# Mutations in a minibinder against a bacterial FHA domain

The starting design was a 93-residue minibinder that rested its third and fourth helices against a surface made mostly of loops on its target, a bacterial FHA domain-containing protein. Nothing was measured: all structures and effects on binding were computed.

Target sequence: MSNEPRLPTLVNQATGERYVLNDPSIKMGRADDNQVILPDDGYASASHARIFWDNGIWWIEDLGSSNGTSVNDQLLTKPHQLAPLDVIKVGRTFFRIE

Starting binder sequence: GLSLDELLDRFEERLEENGIEALFEERKEYEPDSDEFIEVNERFDDVIQEVYREIAEYFDSREEIYLFRNEARRELPYFEDEEGRVRQRRRRR

This is the structural model for those sequences.
Amino acid sequence: MSNEPRLPTLVNQATGERYVLNDPSIKMGRADDNQVILPDDGYASASHARIFWDNGIWWIEDLGSSNGTSVNDQLLTKPHQLAPLDVIKVGRTFFRIE
Amino acid sequence: GLSLDELLDRFEERLEENGIEALFEERKEYEPDSDEFIEVNERFDDVIQEVYREIAEYFDSREEIYLFRNEARRELPYFEDEEGRVRQRRRRR
């Protein structure tokens, strides 16, 4: 058992798919050039949101999506500092940070 | 440079010139998880992203871009609420 901090994990709440945040920049969206790809989400933009590491903090930002990005039911108006158990909405897909 | 209001005016004008209203009306006809909705939403999103890129040339910082996008999203009738429903917003300003 390890007491060391672990990389955060993004969990798709509908499918259970897990994405370990093992890159300083993780794009989310419908297009194939995203790290988290949502090809069947009709409300997701091609380049929808990005999770990124900056100054020791994980952030999420909306990339100009048509429908916006929400965290804990609040639409993002600027980059948001991610916290454990945050719930992220991209299109109609919900993710949890663990 | 151009003011936020002038950029929002230009944004709306460019969207209209690119047929955004027709795409918006077409999108309303389809179920959100249908192939038709996904295809038309891709065209809708492409128009918005192209116009955003065009207007982004006027900004020096990400904060300015965020301010613009926040206002553009609030002002236009083409954006959806949290339930995925299209909400008619007041005409700009």

On binder helix 3, Phe37 lay against target Gly42 and Tyr43, Glu42 formed a salt bridge with target Arg30, and Asp45 hydrogen-bonded to target Ser45 and Ser66. On helix 4, Arg62 and Tyr66 met target Glu61, while Arg73 reached target Asp62 and the backbone of target Ser65. Binder loop residues Pro32 and Glu80 both touched target Tyr43.

## Step 1: Glu80Ser

In the Glu80Ser variant, predicted recognition of the target was better than in the starting design. The glutamate, in a binder loop, had hydrogen-bonded to target Tyr43 and packed against it and Asn67. Serine only grazed target Ser66 and Asn67. Binder Arg73 gained a hydrogen bond to the backbone of target Ser66, while binder Phe37 lost contact with target Tyr43. The glutamate's contacts may not have repaid the cost of drawing a charge partly out of water. The mutation was kept.

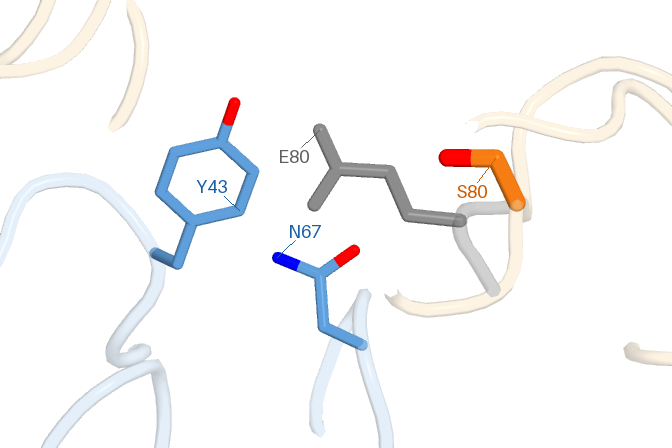
Glu80Ser near target Tyr43 and Asn67, with the old side chain in gray, the new one in orange and target residues in blue. The close-ups each come from a single predicted structure, whose polar contacts are dashed; the text goes by what most predictions agree on, which may be fewer bonds.

## Step 2: Pro32Asp + Arg73Gln

As long as Pro32Asp + Arg73Gln was included, the binder was expected to fall far short of the best design so far. Binder Pro32 had rested on target Tyr43, and Arg73 had bonded to the backbone of target Ser65 and Ser66. The variant could not be placed reliably on the target. Either the loss of a rigid loop residue or the shorter, uncharged side chain on helix 4 could have been responsible, and neither mutation was kept.

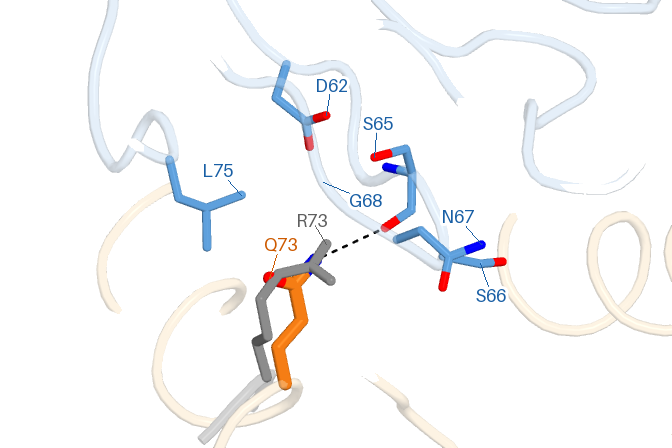
Arg73Gln beside target Asp62 and the loop from Ser65 to Gly68.

## Step 3: Asp45Pro + Arg73Val

With Asp45Pro + Arg73Val in place, the binder was predicted to perform far worse than the best design so far. Binder Asp45 had paired with target Arg30 and bonded to target Ser45 and Ser66, while Arg73 held the target backbone at Ser65 and Ser66. Neither new side chain can make such bonds, and proline may also have distorted helix 3. No dependable binding mode emerged, and the pair was discarded.

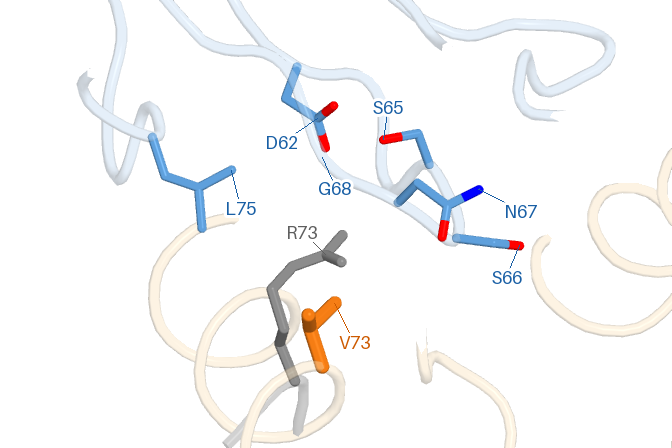
Arg73Val, with the variant laid onto the earlier design's pose, near target Asp62, Ser65 and Ser66.

## Step 4: Ser80Val

In the Ser80Val variant, predicted recognition was intact, about level with the best design so far. Where serine had hardly reached the target, valine packed against target Tyr43 and Asn67, and a backbone hydrogen bond linked it to target Lys89. Other contacts were traded: binder Phe37 replaced Pro32 on target Tyr43, for example, and Arg73 lost its bond to target Ser66. Since valine and serine fared alike, the earlier gain probably came from removing glutamate. Serine stayed.

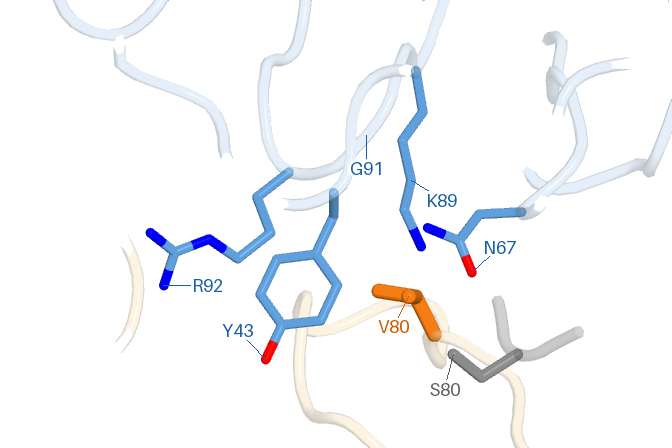
Ser80Val, with the old binder laid onto the new pose, near target Tyr43, Asn67 and Lys89.

## Step 5: Asp45Ala

Carrying Asp45Ala, the binder was expected to underperform the best design so far by a wide margin. Alanine suits a helix but lacks the carboxylate that had joined target Arg30, Ser45 and Ser66, and the binder's position became uncertain. This single mutation suggested that the polar network was an anchor of the interface. Aspartate was retained.

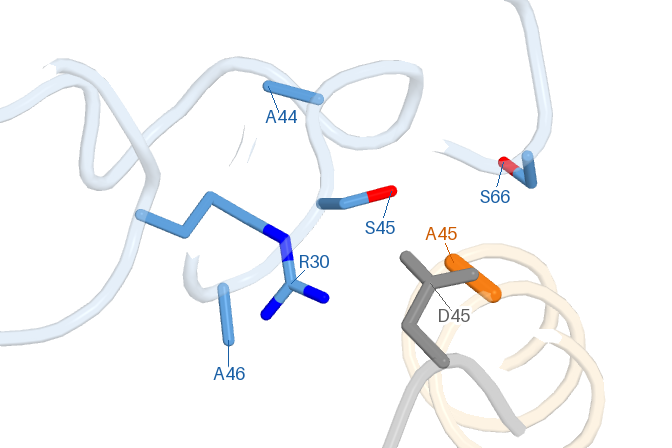
Asp45Ala facing target Arg30, Ser45 and Ser66.

## Step 6: Asn41Phe + Ile48Ser + Arg62His

With Asn41Phe + Ile48Ser + Arg62His in place, the binder was predicted to underperform the best design so far. On binder helix 3, Phe41 turned glancing contacts into packing against target Gly42, Tyr43, Ala44 and Ser66, while position 48 stayed marginal. On helix 4, His62 gave up the salt bridge with target Glu61, and Arg69 lost its bond to the backbone of target Asp62. The added packing did not rescue the set, which was dropped with no single cause identified.

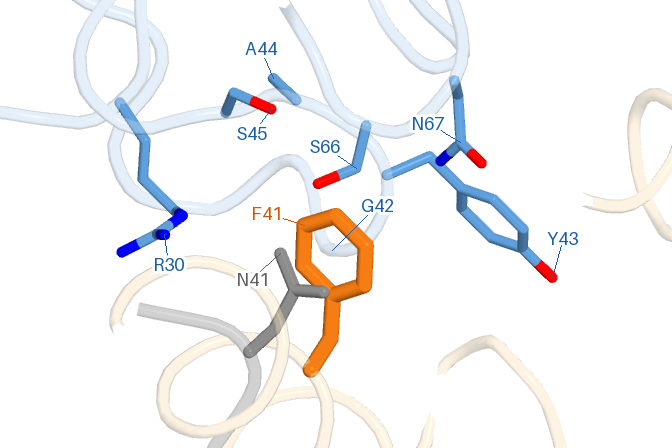
Asn41Phe among target Gly42, Tyr43, Ala44 and Ser66.

## Step 7: Arg73Ala

In the Arg73Ala variant, computed recognition was far poorer than in the best design so far. Truncating this helix 4 residue removed its hydrogen bonds to the backbone of target Ser65 and Ser66 and left no credible pose. Arginine's reach and hydrogen-bond donors probably suit the carbonyls of that loop, and its loss could by itself have accounted for steps 2 and 3. The mutation was rejected.

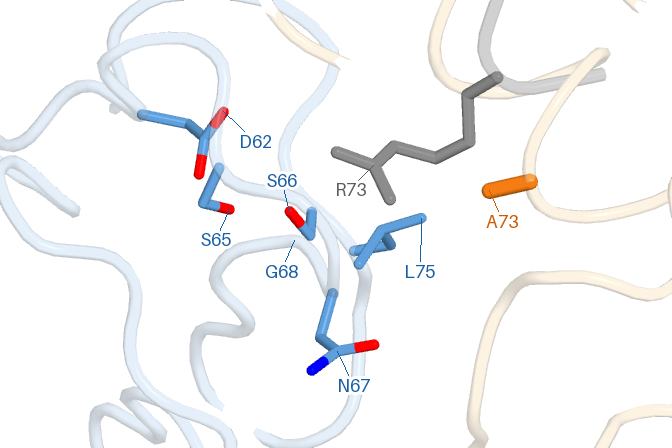
Arg73Ala opposite target Asp62, Ser65 and Ser66.

## Step 8: Tyr52Phe + Arg62Glu + Glu83Asn

As long as Tyr52Phe + Arg62Glu + Glu83Asn was included, the binder was expected to outbind the best design so far. On binder helix 3, Tyr52 had packed against target Gly64, whereas phenylalanine only brushed that loop. Binder Glu62 exchanged a salt bridge with target Glu61 for a like-charge approach, but also ended one with target Arg50. Loop position 83 had no stable contact in either form.

Elsewhere, binder Ile48 and Gln49 gained contacts with target Ser66 and Gly64, respectively, while Tyr66, Arg69 and Asn70 on helix 4 lost hydrogen bonds. This mixed picture singled out no mutation, and all three were carried forward.

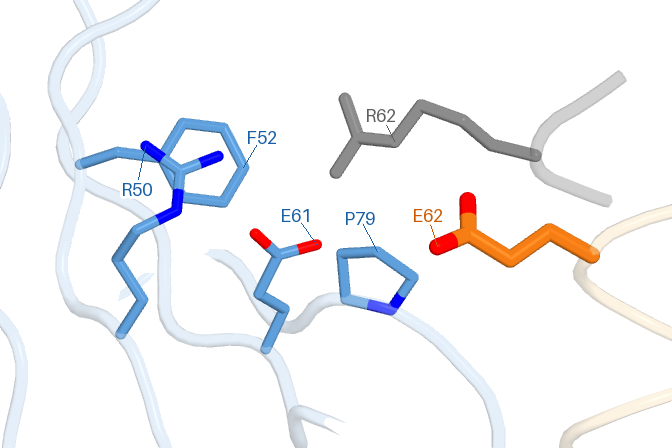
Arg62Glu near target Arg50, Glu61 and Pro79.

## Step 9: Asp45Ala

With Asp45Ala in place on the updated binder, predicted binding fell far below that of the best design so far. The salt bridge with target Arg30 and the bonds to target Ser45 and Ser66 were again removed, and again no trustworthy complex resulted. The intervening mutations had apparently not eased the dependence on binder Asp45, which stayed.

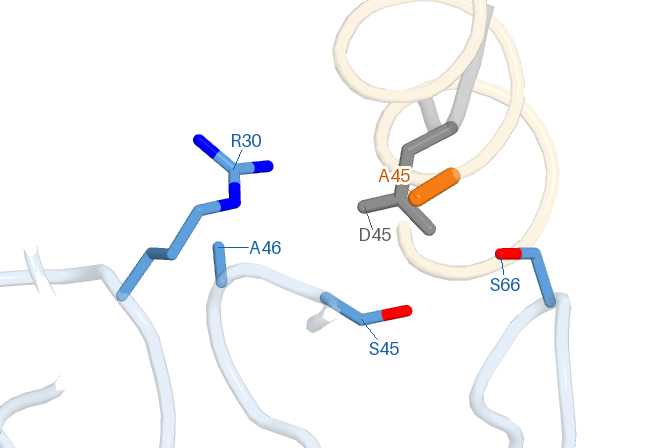
Asp45Ala beside target Arg30, Ser45, Ala46 and Ser66.

## Step 10: Glu62Arg

In the Glu62Arg variant, predicted recognition was poorer than in the best design so far. The reversion restored the salt bridge with target Glu61, but binder Tyr66 lost its packing against target Asp62 and Leu76. Arginine may have seated helix 4 less well, or been disfavored by nearby target Arg50. Glutamate was retained despite its acidic neighbor on the target.

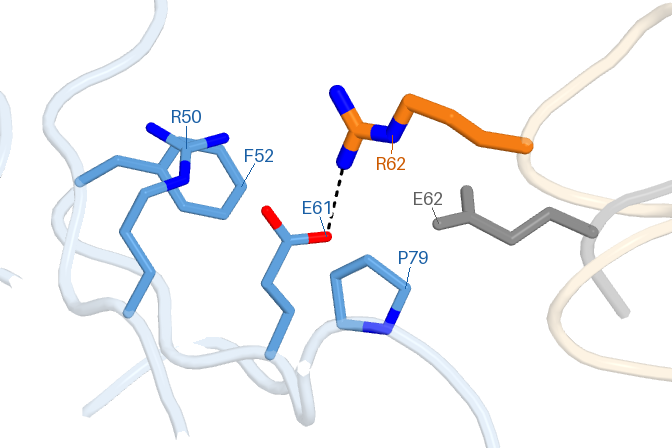
Glu62Arg with target Arg50, Glu61 and Pro79.

## Step 11: Phe37Trp + Arg53Lys

Carrying Phe37Trp + Arg53Lys, the binder was expected to outbind the best design so far. Both positions lay on helix 3. Tryptophan covered target Gly42 and Tyr43 as phenylalanine had, position 53 had no lasting contact before or after, and binder Gln49 gained a bond to the backbone of target Leu63. A broader ring could plausibly fit a glycine and tyrosine patch better, although its effect was not isolated. Both mutations were kept.

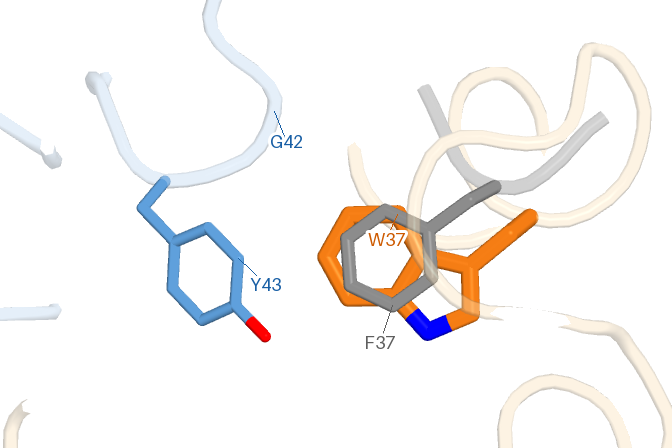
Phe37Trp against target Gly42 and Tyr43.

## Step 12: Arg73Glu

With Arg73Glu in place, the binder was predicted to lag far behind the best design so far. The arginine had formed a salt bridge with target Asp62, bonded to the backbone of target Ser65 and Ser66, and lain along Asn67 and Gly68 of the same loop. Glutamate cannot donate those bonds and would probably repel the aspartate. The variant had no well-defined pose and was discarded.

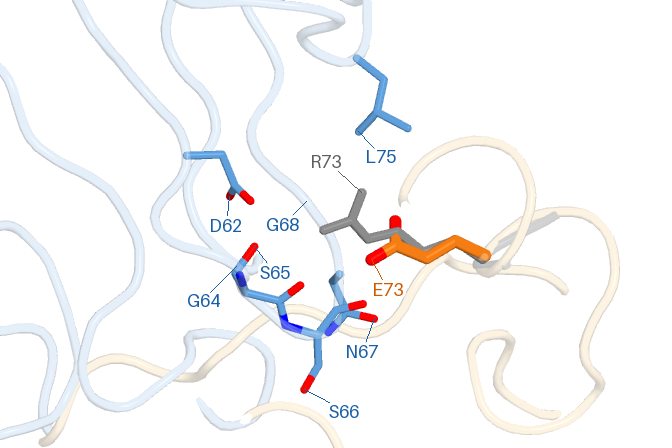
Arg73Glu, with the variant laid onto the earlier design's pose, near target Asp62 and the loop from Gly64 to Gly68.

## Step 13: Glu42Ile + Gln49Met + Tyr66Phe

In the Glu42Ile + Gln49Met + Tyr66Phe variant, modelled recognition was much poorer than in the best design so far. Each mutation removed a polar group in use. Binder Glu42 had paired with target Arg30, Gln49 had bonded to the target backbone at Ser47, Leu63 and Gly64, and Tyr66 had bonded to it at Asp62. The complex was too uncertain to show which loss mattered most, and the set was dropped.

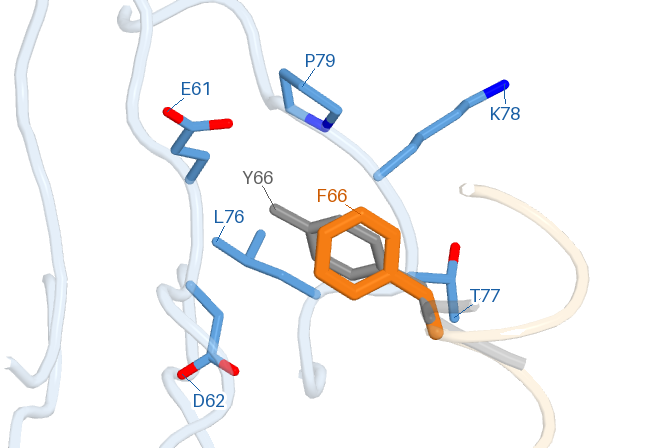
Tyr66Phe near target Asp62 and the stretch from Leu76 to Pro79.

## Step 14: Gln49Met + Phe52Glu + Glu82Val

As long as Gln49Met + Phe52Glu + Glu82Val was included, the binder was expected to bind far less well than the best design so far. Methionine lacked the amide that had bonded to the target backbone, glutamate put a charge where a ring had skirted target Gly64 to Ser66, and valine removed a binder loop's salt bridge with target Lys89. Any of these could have contributed. No reliable placement was found, and none was kept.

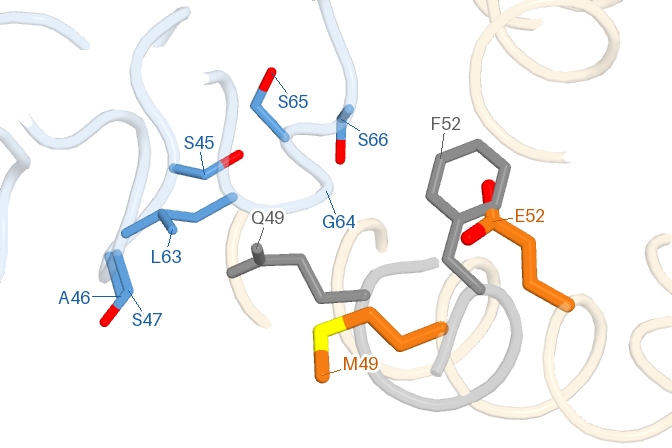
Gln49Met and Phe52Glu near target Ser47 and the stretch from Leu63 to Ser66.

## Step 15: Asn70His

With Asn70His in place, the binder was predicted to underperform the best design so far severely. On helix 4, asparagine had touched target Leu75 and bonded to the backbone of target Leu76, whereas histidine leaned on target Thr77. Binder Gln49 also lost its bond to target Leu63, and Glu62 its contact with target Pro79. The bulkier ring probably could not reproduce the amide's geometry and shifted the helix. Asparagine stayed.

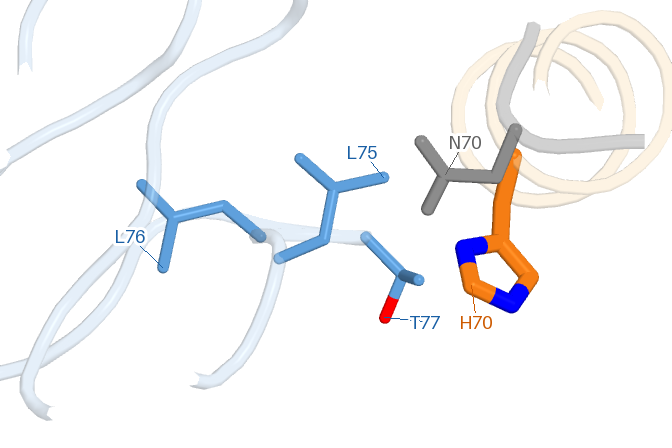
Asn70His beside target Leu75, Leu76 and Thr77.

## Step 16: Asp45Leu + Gln49Ser + Tyr66Val

In the Asp45Leu + Gln49Ser + Tyr66Val variant, predicted recognition was far poorer than in the best design so far. The binder lost the carboxylate facing target Arg30, the amide reaching the target backbone, and the ring spanning target Asp62 and Leu76 to Pro79. Its orientation could not be established. Given the alanine results, losing binder Asp45 may have been enough. The set was rejected.

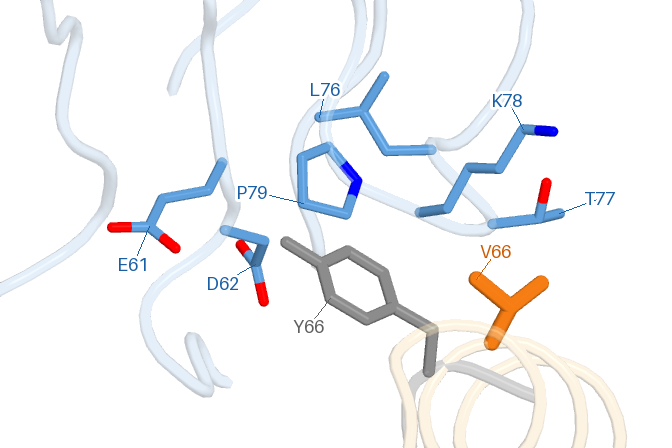
Tyr66Val, with the variant laid onto the earlier design's pose, near target Asp62 and Leu76 to Pro79.

## Step 17: Gln49Thr

Carrying Gln49Thr, the binder was expected to outbind the best design so far. Threonine gave up the backbone bonds to target Ser47, Leu63 and Gly64 and packed only against target Ser65. Binder Phe52 settled onto target Ser66 and Ser80 onto target Tyr43, while Asn41 lost its bond to target Gly42. The shorter side chain may have let helix 3 fit the target loop more closely. The glutamine's bonds were evidently dispensable, and the mutation was kept.

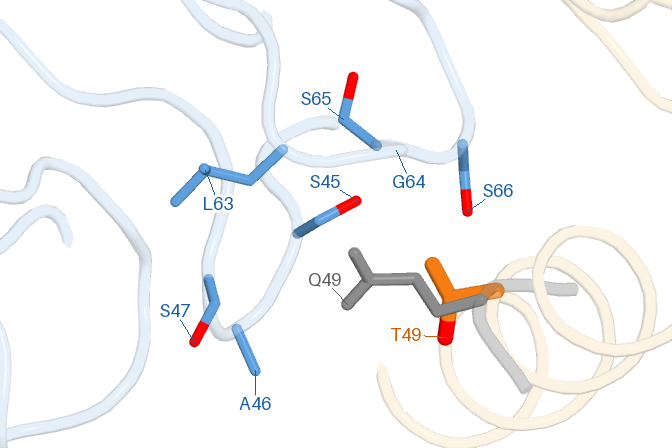
Gln49Thr near target Ser47, Leu63, Gly64 and Ser65.

## Step 18: Ile38Leu

With Ile38Leu in place, the binder was predicted to outperform the best design so far. Isoleucine had lightly touched target Pro39 and Asp40, and leucine just reached target Gly42. Binder Asn41 regained its bond to that glycine's backbone, while Asp45 lost a backbone bond to target Ala46 and Ser80 drew back from target Tyr43. These exchanges did not clearly explain the gain, though leucine's greater helix propensity may have helped helix 3. Leucine was carried forward.

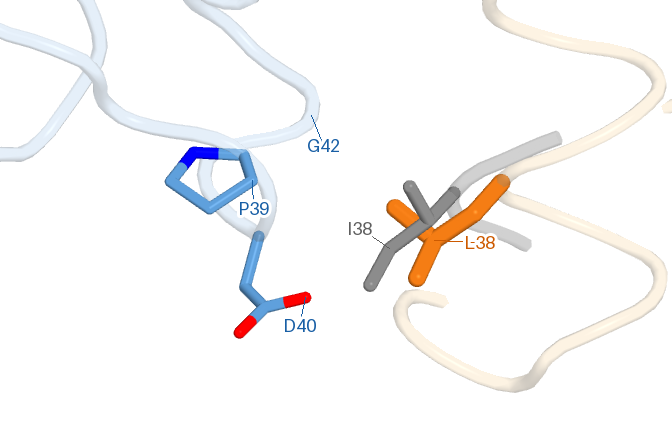
Ile38Leu near target Pro39, Asp40 and Gly42.

## Step 19: Glu57Pro + Ser80Val

In the Glu57Pro + Ser80Val variant, computed recognition was far poorer than in the best design so far. Binder position 57 had no persistent target contact in either form, and Val80 firmed up a faint contact with target Tyr43. Binder Glu82 gained a salt bridge with target Lys89, but Phe52 and Glu62 lost packing against target Ser65 and Pro79, respectively. Because Ser80Val had been neutral in an earlier design, disruption of helix 3 by proline was the likelier cause. Neither mutation was kept.

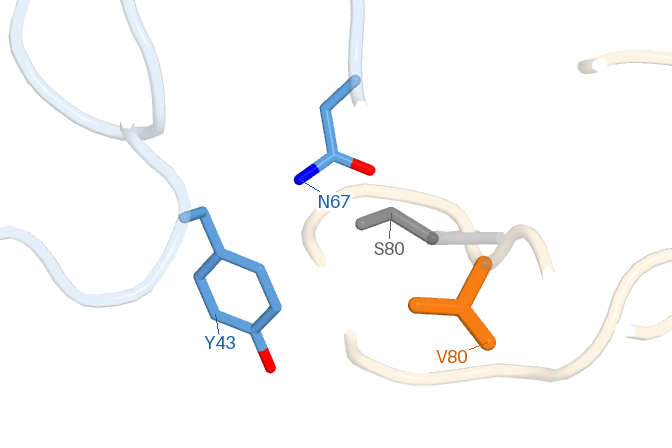
Ser80Val beside target Tyr43 and Asn67.

## The final design

The best design overall came from step 18 and was predicted to bind far better than the start, with a confidently modelled interface. It carried Phe37Trp + Ile38Leu + Gln49Thr + Tyr52Phe + Arg53Lys + Arg62Glu + Glu80Ser + Glu83Asn.

Final binder sequence: GLSLDELLDRFEERLEENGIEALFEERKEYEPDSDEWLEVNERFDDVITEVFKEIAEYFDSEEEIYLFRNEARRELPYFSDENGRVRQRRRRR

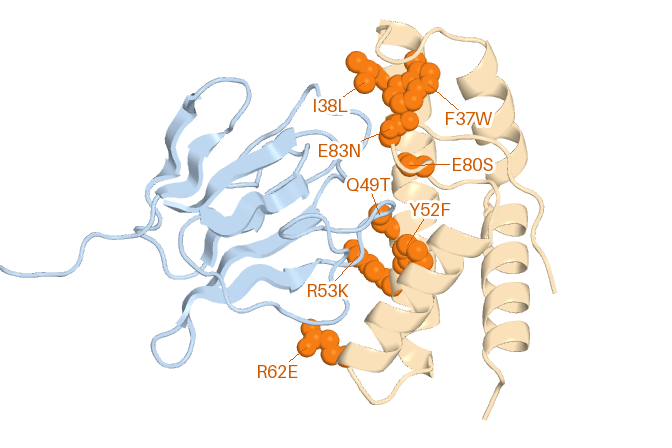
The final complex, with the target in pale blue, the binder in pale orange and side chains that differ from the start as orange spheres.

## What this target wants from a binder

The predictions favored polar anchors matched to the target's loops. These were an aspartate at binder position 45 for target Arg30, Ser45 and Ser66, an arginine at 73 for target Asp62 and the backbone of target Ser65 and Ser66, and an asparagine at 70 for the backbone of target Leu76. Binder Glu42 and Tyr66 also held contacts in the final model, but were never mutated alone.

Around the anchors, the predictions favored leucine at binder position 38, a compact threonine at 49, glutamate over arginine at 62, and a small uncharged residue at 80. Tryptophan at 37, over target Gly42 and Tyr43, and phenylalanine at 52, over target Ser65 and Ser66, were supported only as parts of combinations.

The predictions argued against replacing an anchor and, less directly, against proline in helix 3. They also cautioned against judging a mutation by its contacts alone: restoring a salt bridge at binder position 62 weakened predicted binding, whereas giving up hydrogen bonds at 49 strengthened it.